Target, a DUF3224 domain-containing protein from Mycobacteriaceae: MTTQINALFEIASWDETPFEDGDSEGDEETKLTEALVKKRYSGDIDATSTTKWLMAYAPDKSATYVGVEHVTGIVGGRRGGLVLMHDGKFTDGVATAVIRVVSGTGELAGATGSGTFRADPAGSVVLDLDG

Starting binder, a 66-residue minibinder: QRKRFRVKIEAPGISVPDIFRLRWLLLNDDEDEDITIKSDGDGGPDSAARAAARLIARLERRRRRQ

Predicted starting complex, target first:
Amino acid sequence: MTTQINALFEIASWDETPFEDGDSEGDEETKLTEALVKKRYSGDIDATSTTKWLMAYAPDKSATYVGVEHVTGIVGGRRGGLVLMHDGKFTDGVATAVIRVVSGTGELAGATGSGTFRADPAGSVVLDLDG
Amino acid sequence: QRKRFRVKIEAPGISVPDIFRLRWLLLNDDEDEDITIKSDGDGGPDSAARAAARLIARLERRRRRQ
């Protein structure tokens, strides 16, 4: 059975640094960072999370990012943890990502599924959980 | 050796798009600067979101002058 989970989030903290040493030659190069991001969810998710993203900022002001997120709390009425994988981009003022459910714990043990992340500027996540 | 272009935000209310914009501007600014944005307690004169917006606007103005 697939259950659709709809949640909003706010950023609780964001700690981002470049991870390459060296001289940046201005606006024409892709710049690389890593970010540790903590979120607070509301709606169908009542939880907090920690996300590690790797970021690539392009000269045209867009970005590509990938990472993993660990959600802890209540997801669709089930208490436990959920690990999500993100594959995303920032273009034209909107951040989006495809989400894959990696694993679950507690009442979410054995969870699989997919979802989407979006911020435009309001932040939201939709998950489709199997089992 | 310089990892000082850190952006650290410890306050709610700043949107993900604004953080991406700020990060890009700082990576492509010719000043070396770490940025920290924190809540100032009971909501003082500036919120973190307004502080980020002002910084974004300042950095964008600087780039237009180049």
């Amino acid at each position: 059975m697939t259950t659709q989970i709809n949640a909003l989030f706010e950023i609780a903290s964001w700690d981002e640094t470049p991870f390459e040493d060296g001289d940046s030659e201005g606006d024409e190069e892709t710049k690389l960072t890593e970010a540790l991001v903590k979120k607070r969810y509301s709606g169908d998710i009542d939880a907090t999370s920690t996300t590690k993203w790797l970021m690539a900022y392009a000269p045209d002001k867009s970005a590509t990012y990938v990472g993993v997120e660990h959600v802890t709390g209540i997801v669709g009425g089930r208490r436990g943890g959920l690990v999500l994988m993100h594959d995303g981009k920032f273009t034209d003022g909107v951040a989006t990502a495809v989400i894959r459910v990696v694993s679950g714990t507690g009442e979410l043990a054995g969870a699989t599924g997919s979802g989407t992340f979006r911020a435009d500027p309001a932040g939201s996540v939709v998950l489709d959980l199997d089992g | 050796q310089r990892k000082r272009f850190r952006v650290k935000i410890e306050a709610p209310g700043i949107s993900v798009p604004d953080i991406f914009r700020l990060r890009w501007l700082l990576l492509n600014d010719d000043e070396d600067e770490d940025i920290t944005i924190k809540s100032d307690g009971d909501g003082g004169p500036d919120s973190a979101a307004r502080a980020a917006a002002r910084l974004i606007a300042r950095l964008e103005r600087r780039r237009r002058r180049q």

The site combines an exposed strand edge with a largely hydrophobic face. The binder's first strand pairs with the edge, making backbone hydrogen bonds from Val7 and Ile9 to target Glu16 and Trp14. The binder's first helix lays Val16, Pro17, Ile19, Phe20 and Trp24 across the face, which includes target Ile11, Trp14, Tyr57, Tyr65, Phe90 and Ala119. Further along, binder Arg23, Leu27 and Asn28 meet a more polar patch around target Glu16, Lys31 and Thr33. Salt bridges join binder Arg6 to target Asp15 and binder Arg63 to target Asp27. All structures and binding outcomes here are computed predictions, not measurements.

With R6Y/I9M/E10Q/R63K, the binder's predicted hold on the target loosens greatly. The mutant cannot be placed reliably, so its contacts are unknown. Tyrosine at binder position 6 cannot keep the salt bridge to target Asp15, and methionine replaces a strand-friendly isoleucine that rested on target Trp14. Either could matter, but no swap is isolated, and the starting design stays.

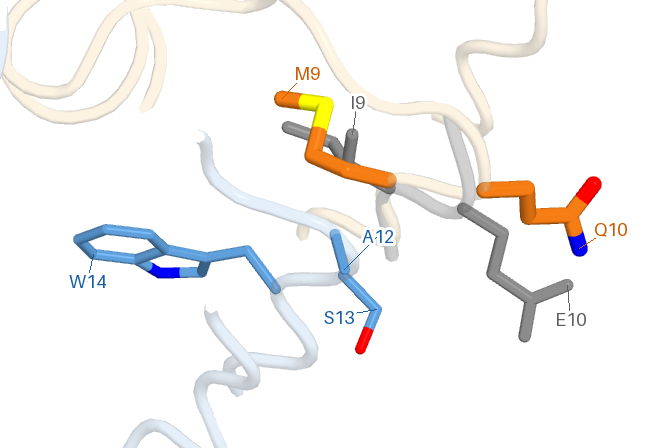
I9M/E10Q near target Ala12, Ser13 and Trp14, with old side chains in gray, new ones in orange and target residues in blue. Dashes in these pictures mark polar contacts in a single prediction; a bond that most other predictions lack is treated as absent in the text.

Once V7L is in the sequence, affinity is predicted to be much higher. Leucine makes the same backbone hydrogen bond to target Glu16 as valine, while binder Arg4 gains one to the backbone of target Pro18. The longer side chain may help seat the strand, though the contacts hardly explain so large a gain. This mutant becomes the best design so far.

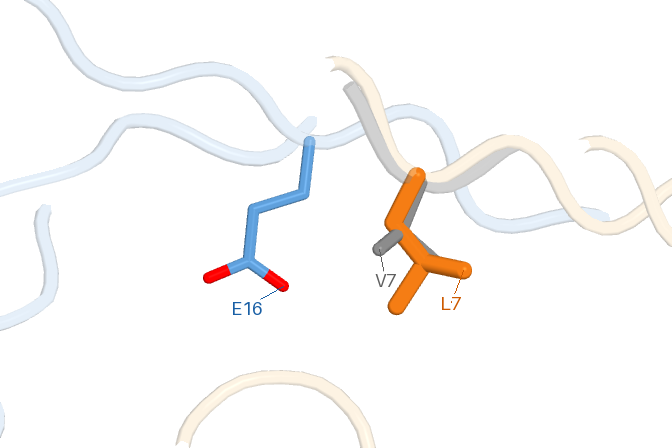
V7L beside target Glu16.

The model suggests that Q1S leaves recognition of the target essentially unaffected. The binder's terminal glutamine has no lasting partner, and serine only grazes target Asp23, so little is lost or gained. The swap is not kept.

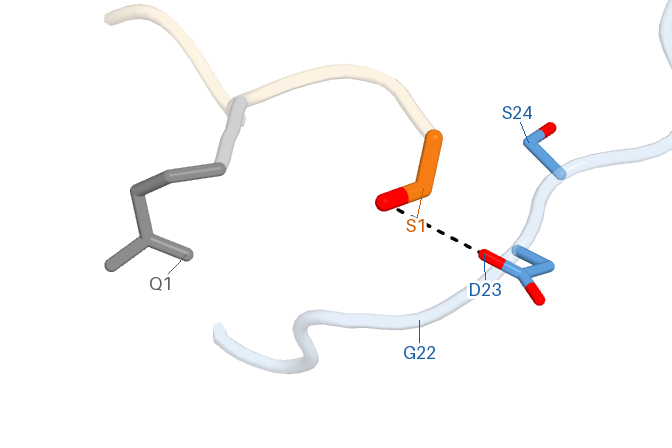
Q1S near target Gly22, Asp23 and Ser24, with the old binder laid onto the new pose.

With R2Y, predicted binding stays about where it is. Neither side chain at this loop position settles against the target. The hydrogen bond from binder Arg4 to target Pro18 disappears at no evident cost, which argues against it as the source of the V7L gain. The binder retains Arg2.

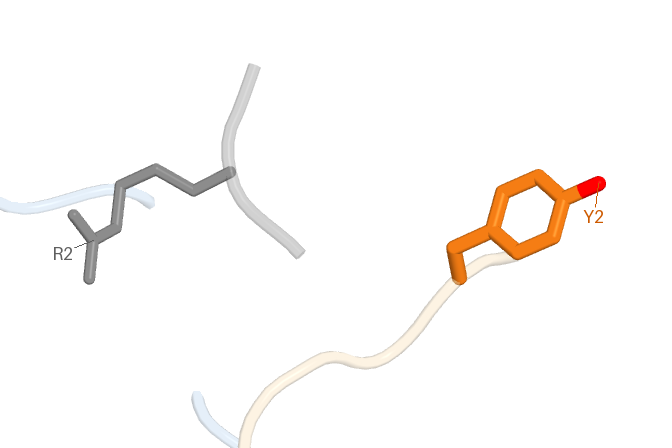
R2Y with the old binder laid onto the new pose and no target residue close enough to draw.

The F20A/W24K/L27Y/R63K mutant, set against the best design so far, is a far weaker binder in the prediction, and no trustworthy pose emerges. Before the swaps, binder Phe20 nestles among target Trp14, Met55, Tyr57, Ala63, Tyr65 and Phe90, and binder Trp24 lies against target Tyr57 and Lys61. Removing both rings plausibly hollows out the interface, although the other swaps may contribute. None is kept.

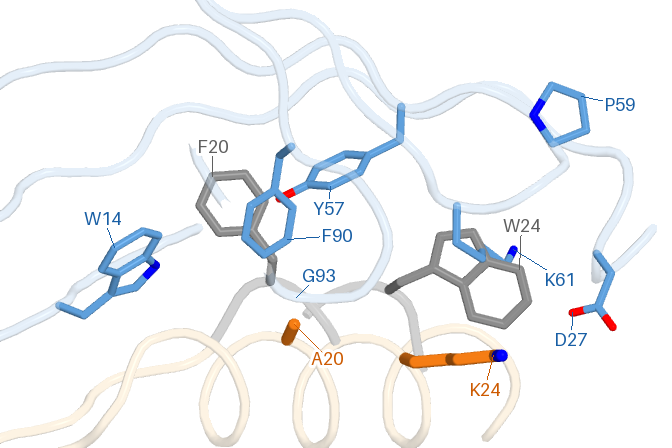
F20A/W24K with target residues including Trp14, Tyr57, Lys61 and Phe90.

For the binder carrying R6I/K8E/I9V/L27V, modelled association is disfavored relative to the best design so far. The pose shifts and the strand pairing slips: binder position 9 bonds to target Ala12 instead of Trp14, and binder Leu7 loses target Glu16. Binder Arg4 takes over the salt bridge to target Asp15, suggesting that the lost Arg6 helped set the register. On the helix, binder Val27 keeps target Lys31 and Tyr57 but gives up Thr33.

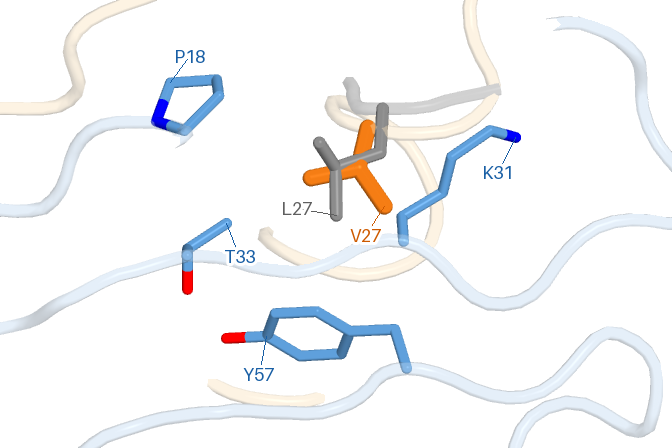
L27V among target Pro18, Lys31, Thr33 and Tyr57.

With L27W, the computed hold on the target loosens sharply. Leucine at this helix position touches target Lys31, Thr33 and Tyr57; tryptophan trades Tyr57 for Pro18, and binder Asn28 loses its hydrogen bond to target Lys31. The swap stands alone, and the likely reading is that an indole ring is too bulky for this spot.

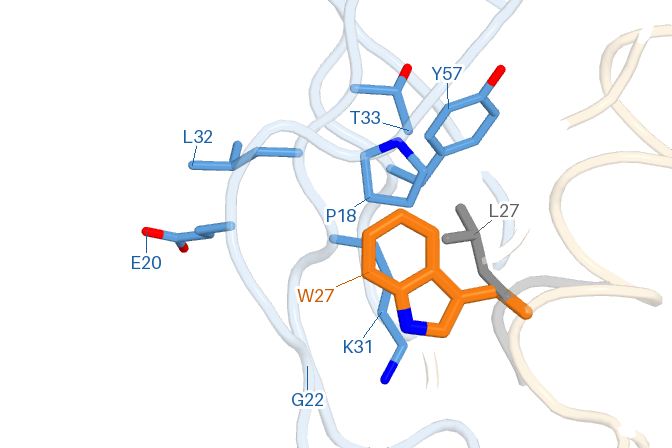
L27W with target residues including Pro18, Lys31, Thr33 and Tyr57.

Once R23S is in place, expected affinity is higher. Arginine reaches from the helix to the backbone of target Glu16 and leans on Glu16 and Tyr57. Serine still hydrogen-bonds to Glu16 and touches Tyr57, though binder Arg4 lets go of target Pro18. A short side chain may fit more easily here, with less flexibility to give up on binding. R23S joins V7L in the best design so far.

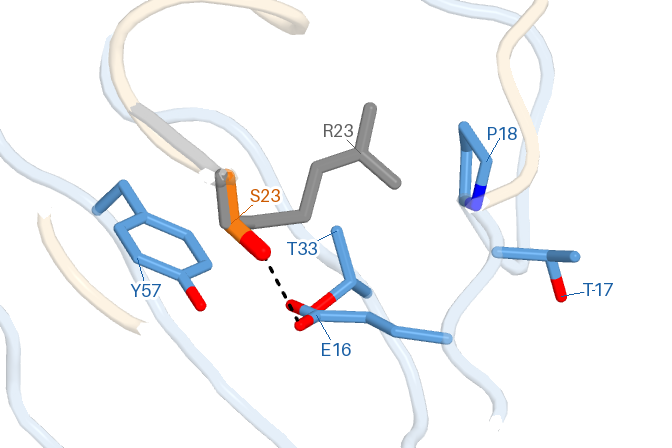
R23S beside target Glu16, Thr17, Pro18, Thr33 and Tyr57.

The model suggests that Q1H/G13N/P17I/F20V hinders recognition. Binder Val20 reaches only target Trp14 and Phe90, abandoning the phenylalanine's contacts with Met55, Tyr57, Ala63, Tyr65 and Ala95. Binder Ile17 keeps the proline's partners and adds target Val94, while the two loop swaps lose backbone hydrogen bonds to target Ser24 and Glu10. An underfilled pocket at binder position 20 is a plausible cause, though not an isolated one.

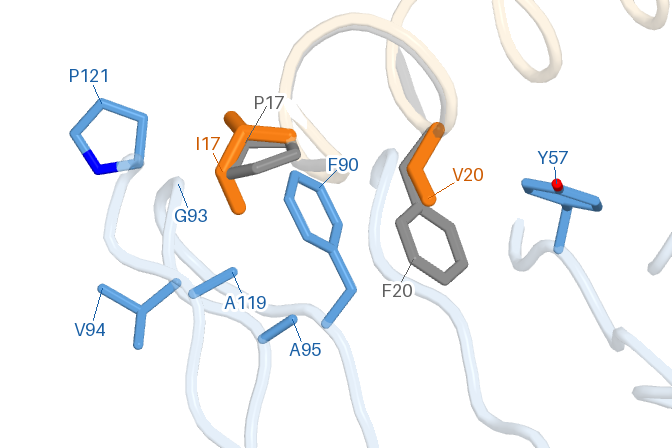
P17I/F20V with target residues including Tyr57, Phe90, Val94 and Pro121.

With L7N/G13H/V16M/R21Y, predicted binding drops steeply. Binder Asn7 preserves the backbone bond to target Glu16, but binder Met16 leaves target Phe9 and Ile11 for Trp53, Tyr65, Ala95 and Phe117. Binder Tyr21 picks up target Lys61, and binder His13 loses the glycine's bond to target Glu10. The polar links from binder Asn28 and Arg63 also break. The new packing apparently fails to offset these losses.

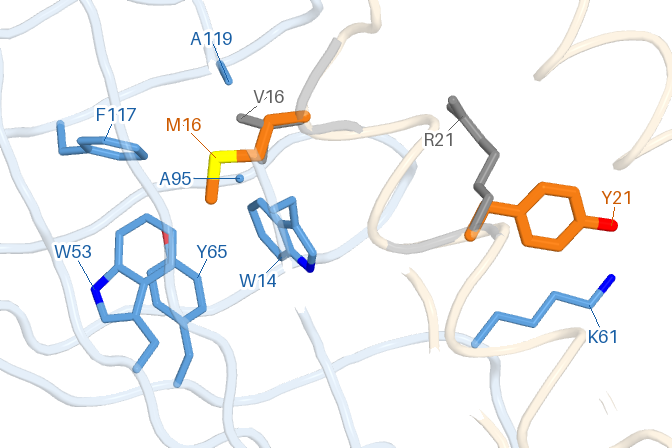
V16M/R21Y with target residues including Trp14, Trp53, Lys61 and Phe117.

The P17Y mutant is predicted to be a weaker binder than the best design so far. Tyrosine retains target Phe90, Gly93 and Pro121 but loses Ala119, and the salt bridge from binder Arg63 to target Asp27 goes too. Proline is compact and sits comfortably in the first turn of a helix, which may explain its advantage.

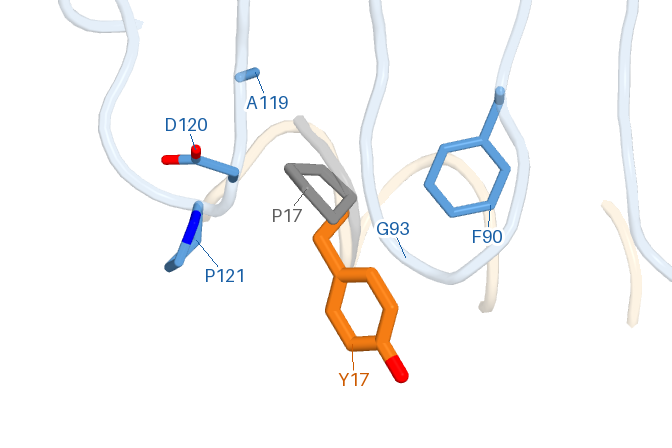
P17Y against target Phe90, Gly93, Ala119, Asp120 and Pro121.

For the binder carrying K3Y/F5G/R21M/L27E, computed association is less favorable than for the best design so far. Glycine all but erases the packing of binder Phe5 against target Glu16, Pro18 and Thr33. Binder Glu27 loses the leucine's contacts and forms no lasting salt bridge with nearby target Lys31. Binder Met21 gains target Lys61 and Phe90, seemingly too little to compensate.

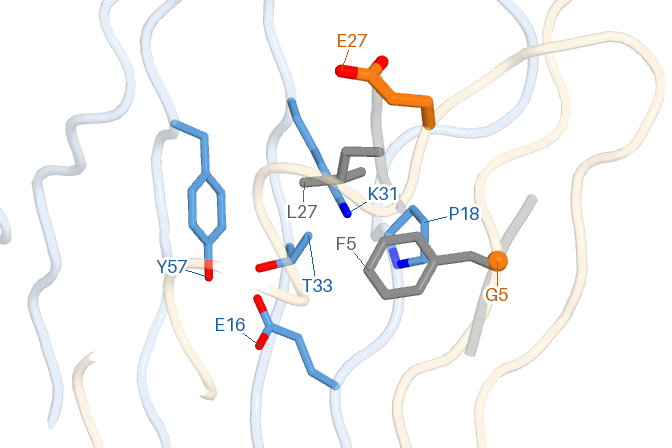
F5G/L27E near target Glu16, Pro18, Lys31, Thr33 and Tyr57.

With Q1S, now on the V7L/R23S background, the predicted hold is about unchanged. Here binder Gln1 has a backbone hydrogen bond to target Ser24, which serine drops, while binder Arg2 gains a salt bridge to target Asp23. Contacts at this terminus appear interchangeable, and the swap is again left out.

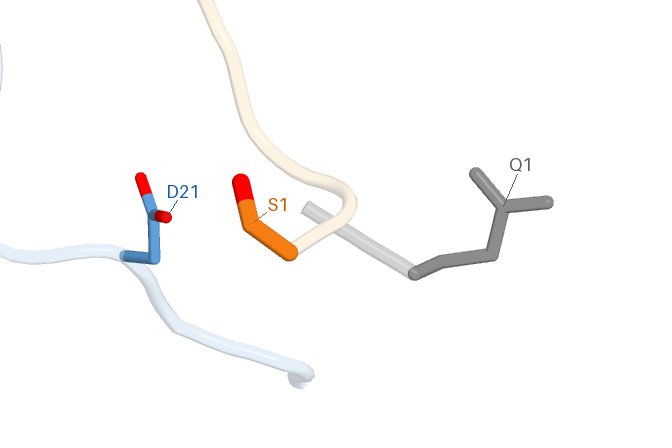
Q1S near target Asp21, with the old binder laid onto the new pose.

Once P12T/D18A/L27E/S39L is in the sequence, modelled affinity is lower. Binder Glu27 again finds no stable partner, and binder Asn28 and Arg63 lose target Lys31 and Asp27. Binder Thr12 gives up the proline's packing on target Glu10, while positions 18 and 39 stay off the interface. Glutamate looks ill suited to position 27, though both examples come with other swaps.

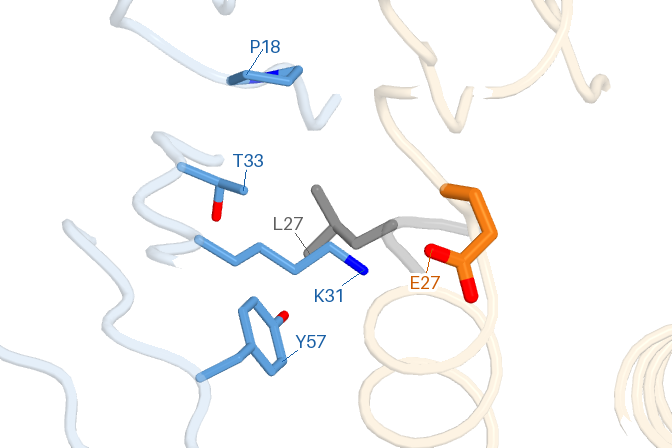
L27E near target Pro18, Lys31, Thr33 and Tyr57.

The model suggests that F5Y makes little difference to recognition. The ring in this binder loop still covers target Pro18 and Thr33, though no longer Glu16, and the added hydroxyl finds no hydrogen bond on the target. The best design so far remains V7L/R23S.

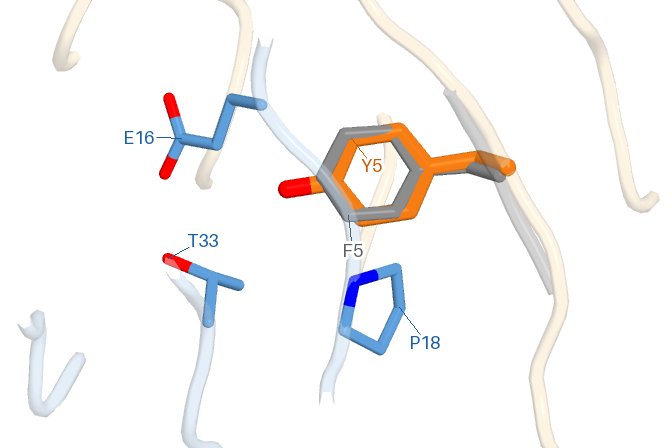
F5Y beside target Glu16, Pro18 and Thr33.

With F5Y/P12T/L27A/G41P, predicted binding goes up. Binder Ala27 touches only target Lys31, binder Tyr5 only target Pro18, and binder Thr12 keeps the contact with target Glu10. Binder Pro41 lies in a loop off the interface. The thinner contacts do not explain the gain. Alanine may favor the helix or ease crowding, and proline may stiffen its loop, but no swap can take the credit alone. All four are carried forward.

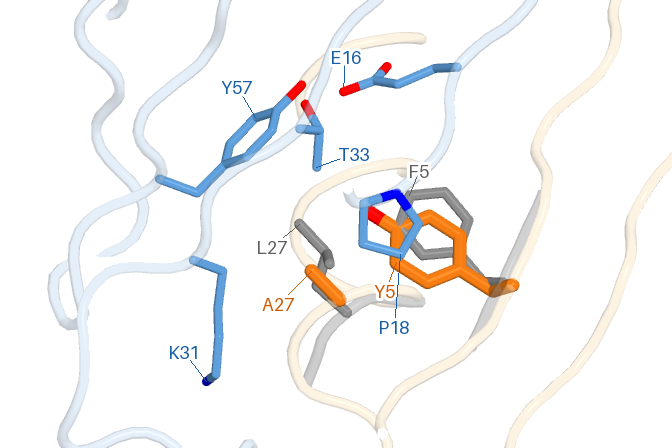
F5Y/L27A with target Glu16, Pro18, Lys31, Thr33 and Tyr57.

The S23A mutant, set against this new best design so far, is predicted to be a roughly equivalent binder. Alanine keeps the contact with target Tyr57 and forfeits the hydrogen bond to target Glu16. That bond therefore seems dispensable, and the earlier R23S gain probably owes more to small size. Serine stays.

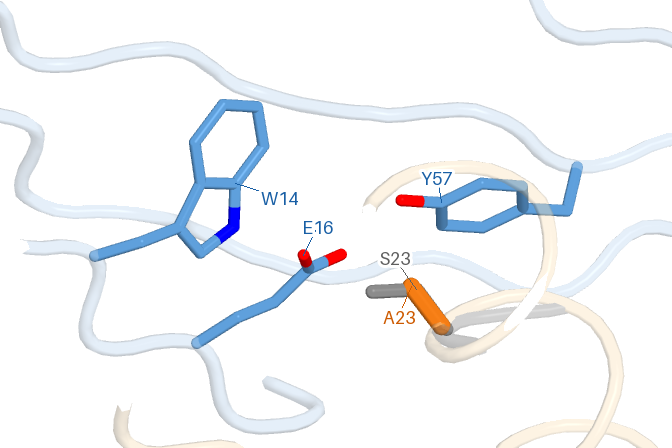
S23A beside target Trp14, Glu16 and Tyr57.

For the binder carrying I19V/R21K/S23E/A27L, predicted association is disfavored relative to the best design so far. Binder Glu23 puts a negative charge next to target Glu16, and the shorter binder Val19 loses target Ile11 while keeping Trp14. Binder Leu27 regains target Thr33 and Tyr57, and binder Lys21 remains peripheral. Charge repulsion and looser packing at position 19 are both reasonable suspects.

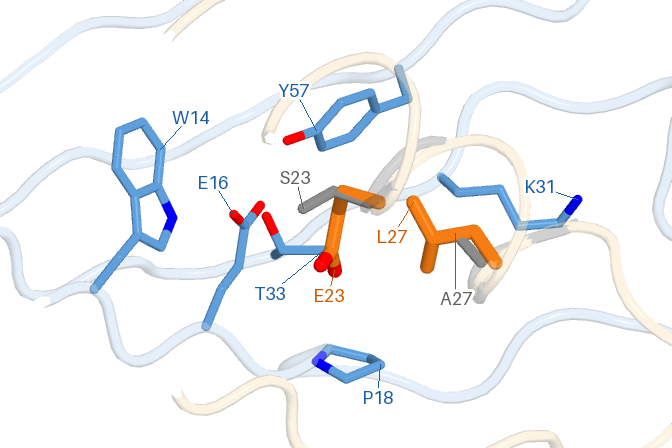
S23E/A27L with target residues including Glu16, Lys31, Thr33 and Tyr57.

With V16I/P17A/F20P/W24Y, the modelled hold loosens drastically. Binder Pro20 retains only target Phe90 from the phenylalanine's pocket, and a proline within the helix may also distort it. Binder Ala17 touches only target Gly93. Binder Ile16 adds target Trp14, Trp53 and Phe117, while binder Tyr24 bonds to the backbone of target Pro59 instead of Ala58. The losses at positions 17 and 20 probably outweigh the additions, and the mutant is set aside.

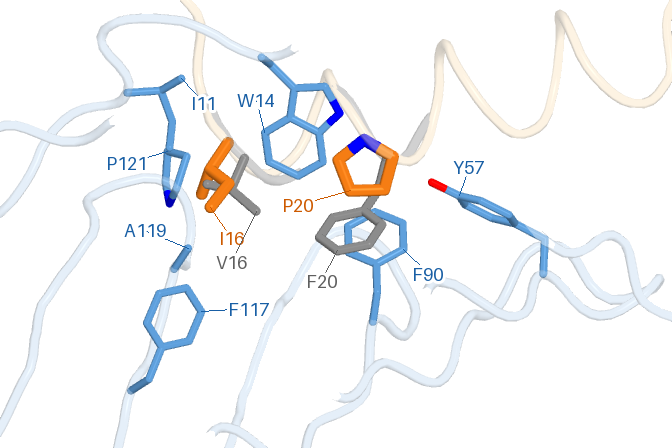
V16I/F20P with target residues including Ile11, Trp14, Phe90 and Phe117.

The best design overall carries F5Y/V7L/P12T/R23S/L27A/G41P. It is predicted to bind far better than the start, and its interface is modelled with confidence.

Final binder: QRKRYRLKIEATGISVPDIFRLSWLLANDDEDEDITIKSDPDGGPDSAARAAARLIARLERRRRRQ

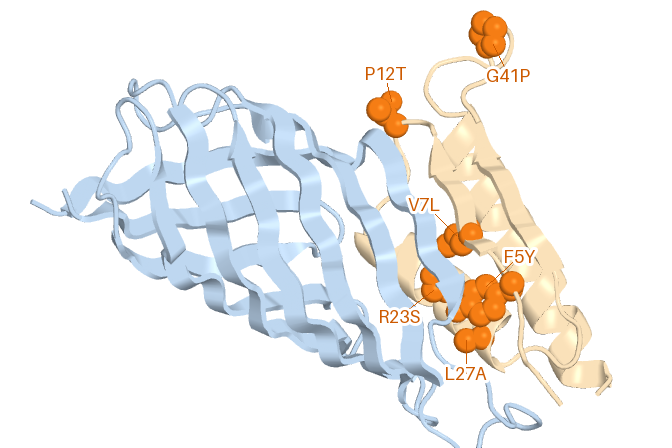
The whole final complex, with the target in pale blue, the binder in pale orange and side chains that differ from the start as orange spheres.

The predictions favor a binder that pairs a strand with target Trp14 and Glu16 and covers the neighboring face with a hydrophobic helix. On the binder strand, leucine at position 7 is the clearest single gain. Binder Arg6, opposite target Asp15, and binder Ile9, over target Trp14, appear worth keeping, although they change only alongside other swaps.

On the binder helix, the favored arrangement has compact Val16 and Pro17 near target Ala119, Ile19 against target Ile11 and Trp14, Phe20 filling the aromatic pocket, and Trp24 over target Tyr57 and Lys61. Of these, only Pro17 is tested alone, but every mutant that replaces Phe20 fares worse. Binder position 23 does best small, as serine or alanine, and position 27 accommodates alanine or leucine. The best design also keeps the links from binder Asn28 to target Lys31 and from binder Arg63 to target Asp27.

The predictions argue against tyrosine at binder position 17 and tryptophan at 27, and more tentatively against glutamate at 23 or 27 and against stripping the ring from position 5. The single swaps at the binder's first two residues offer no predicted gain.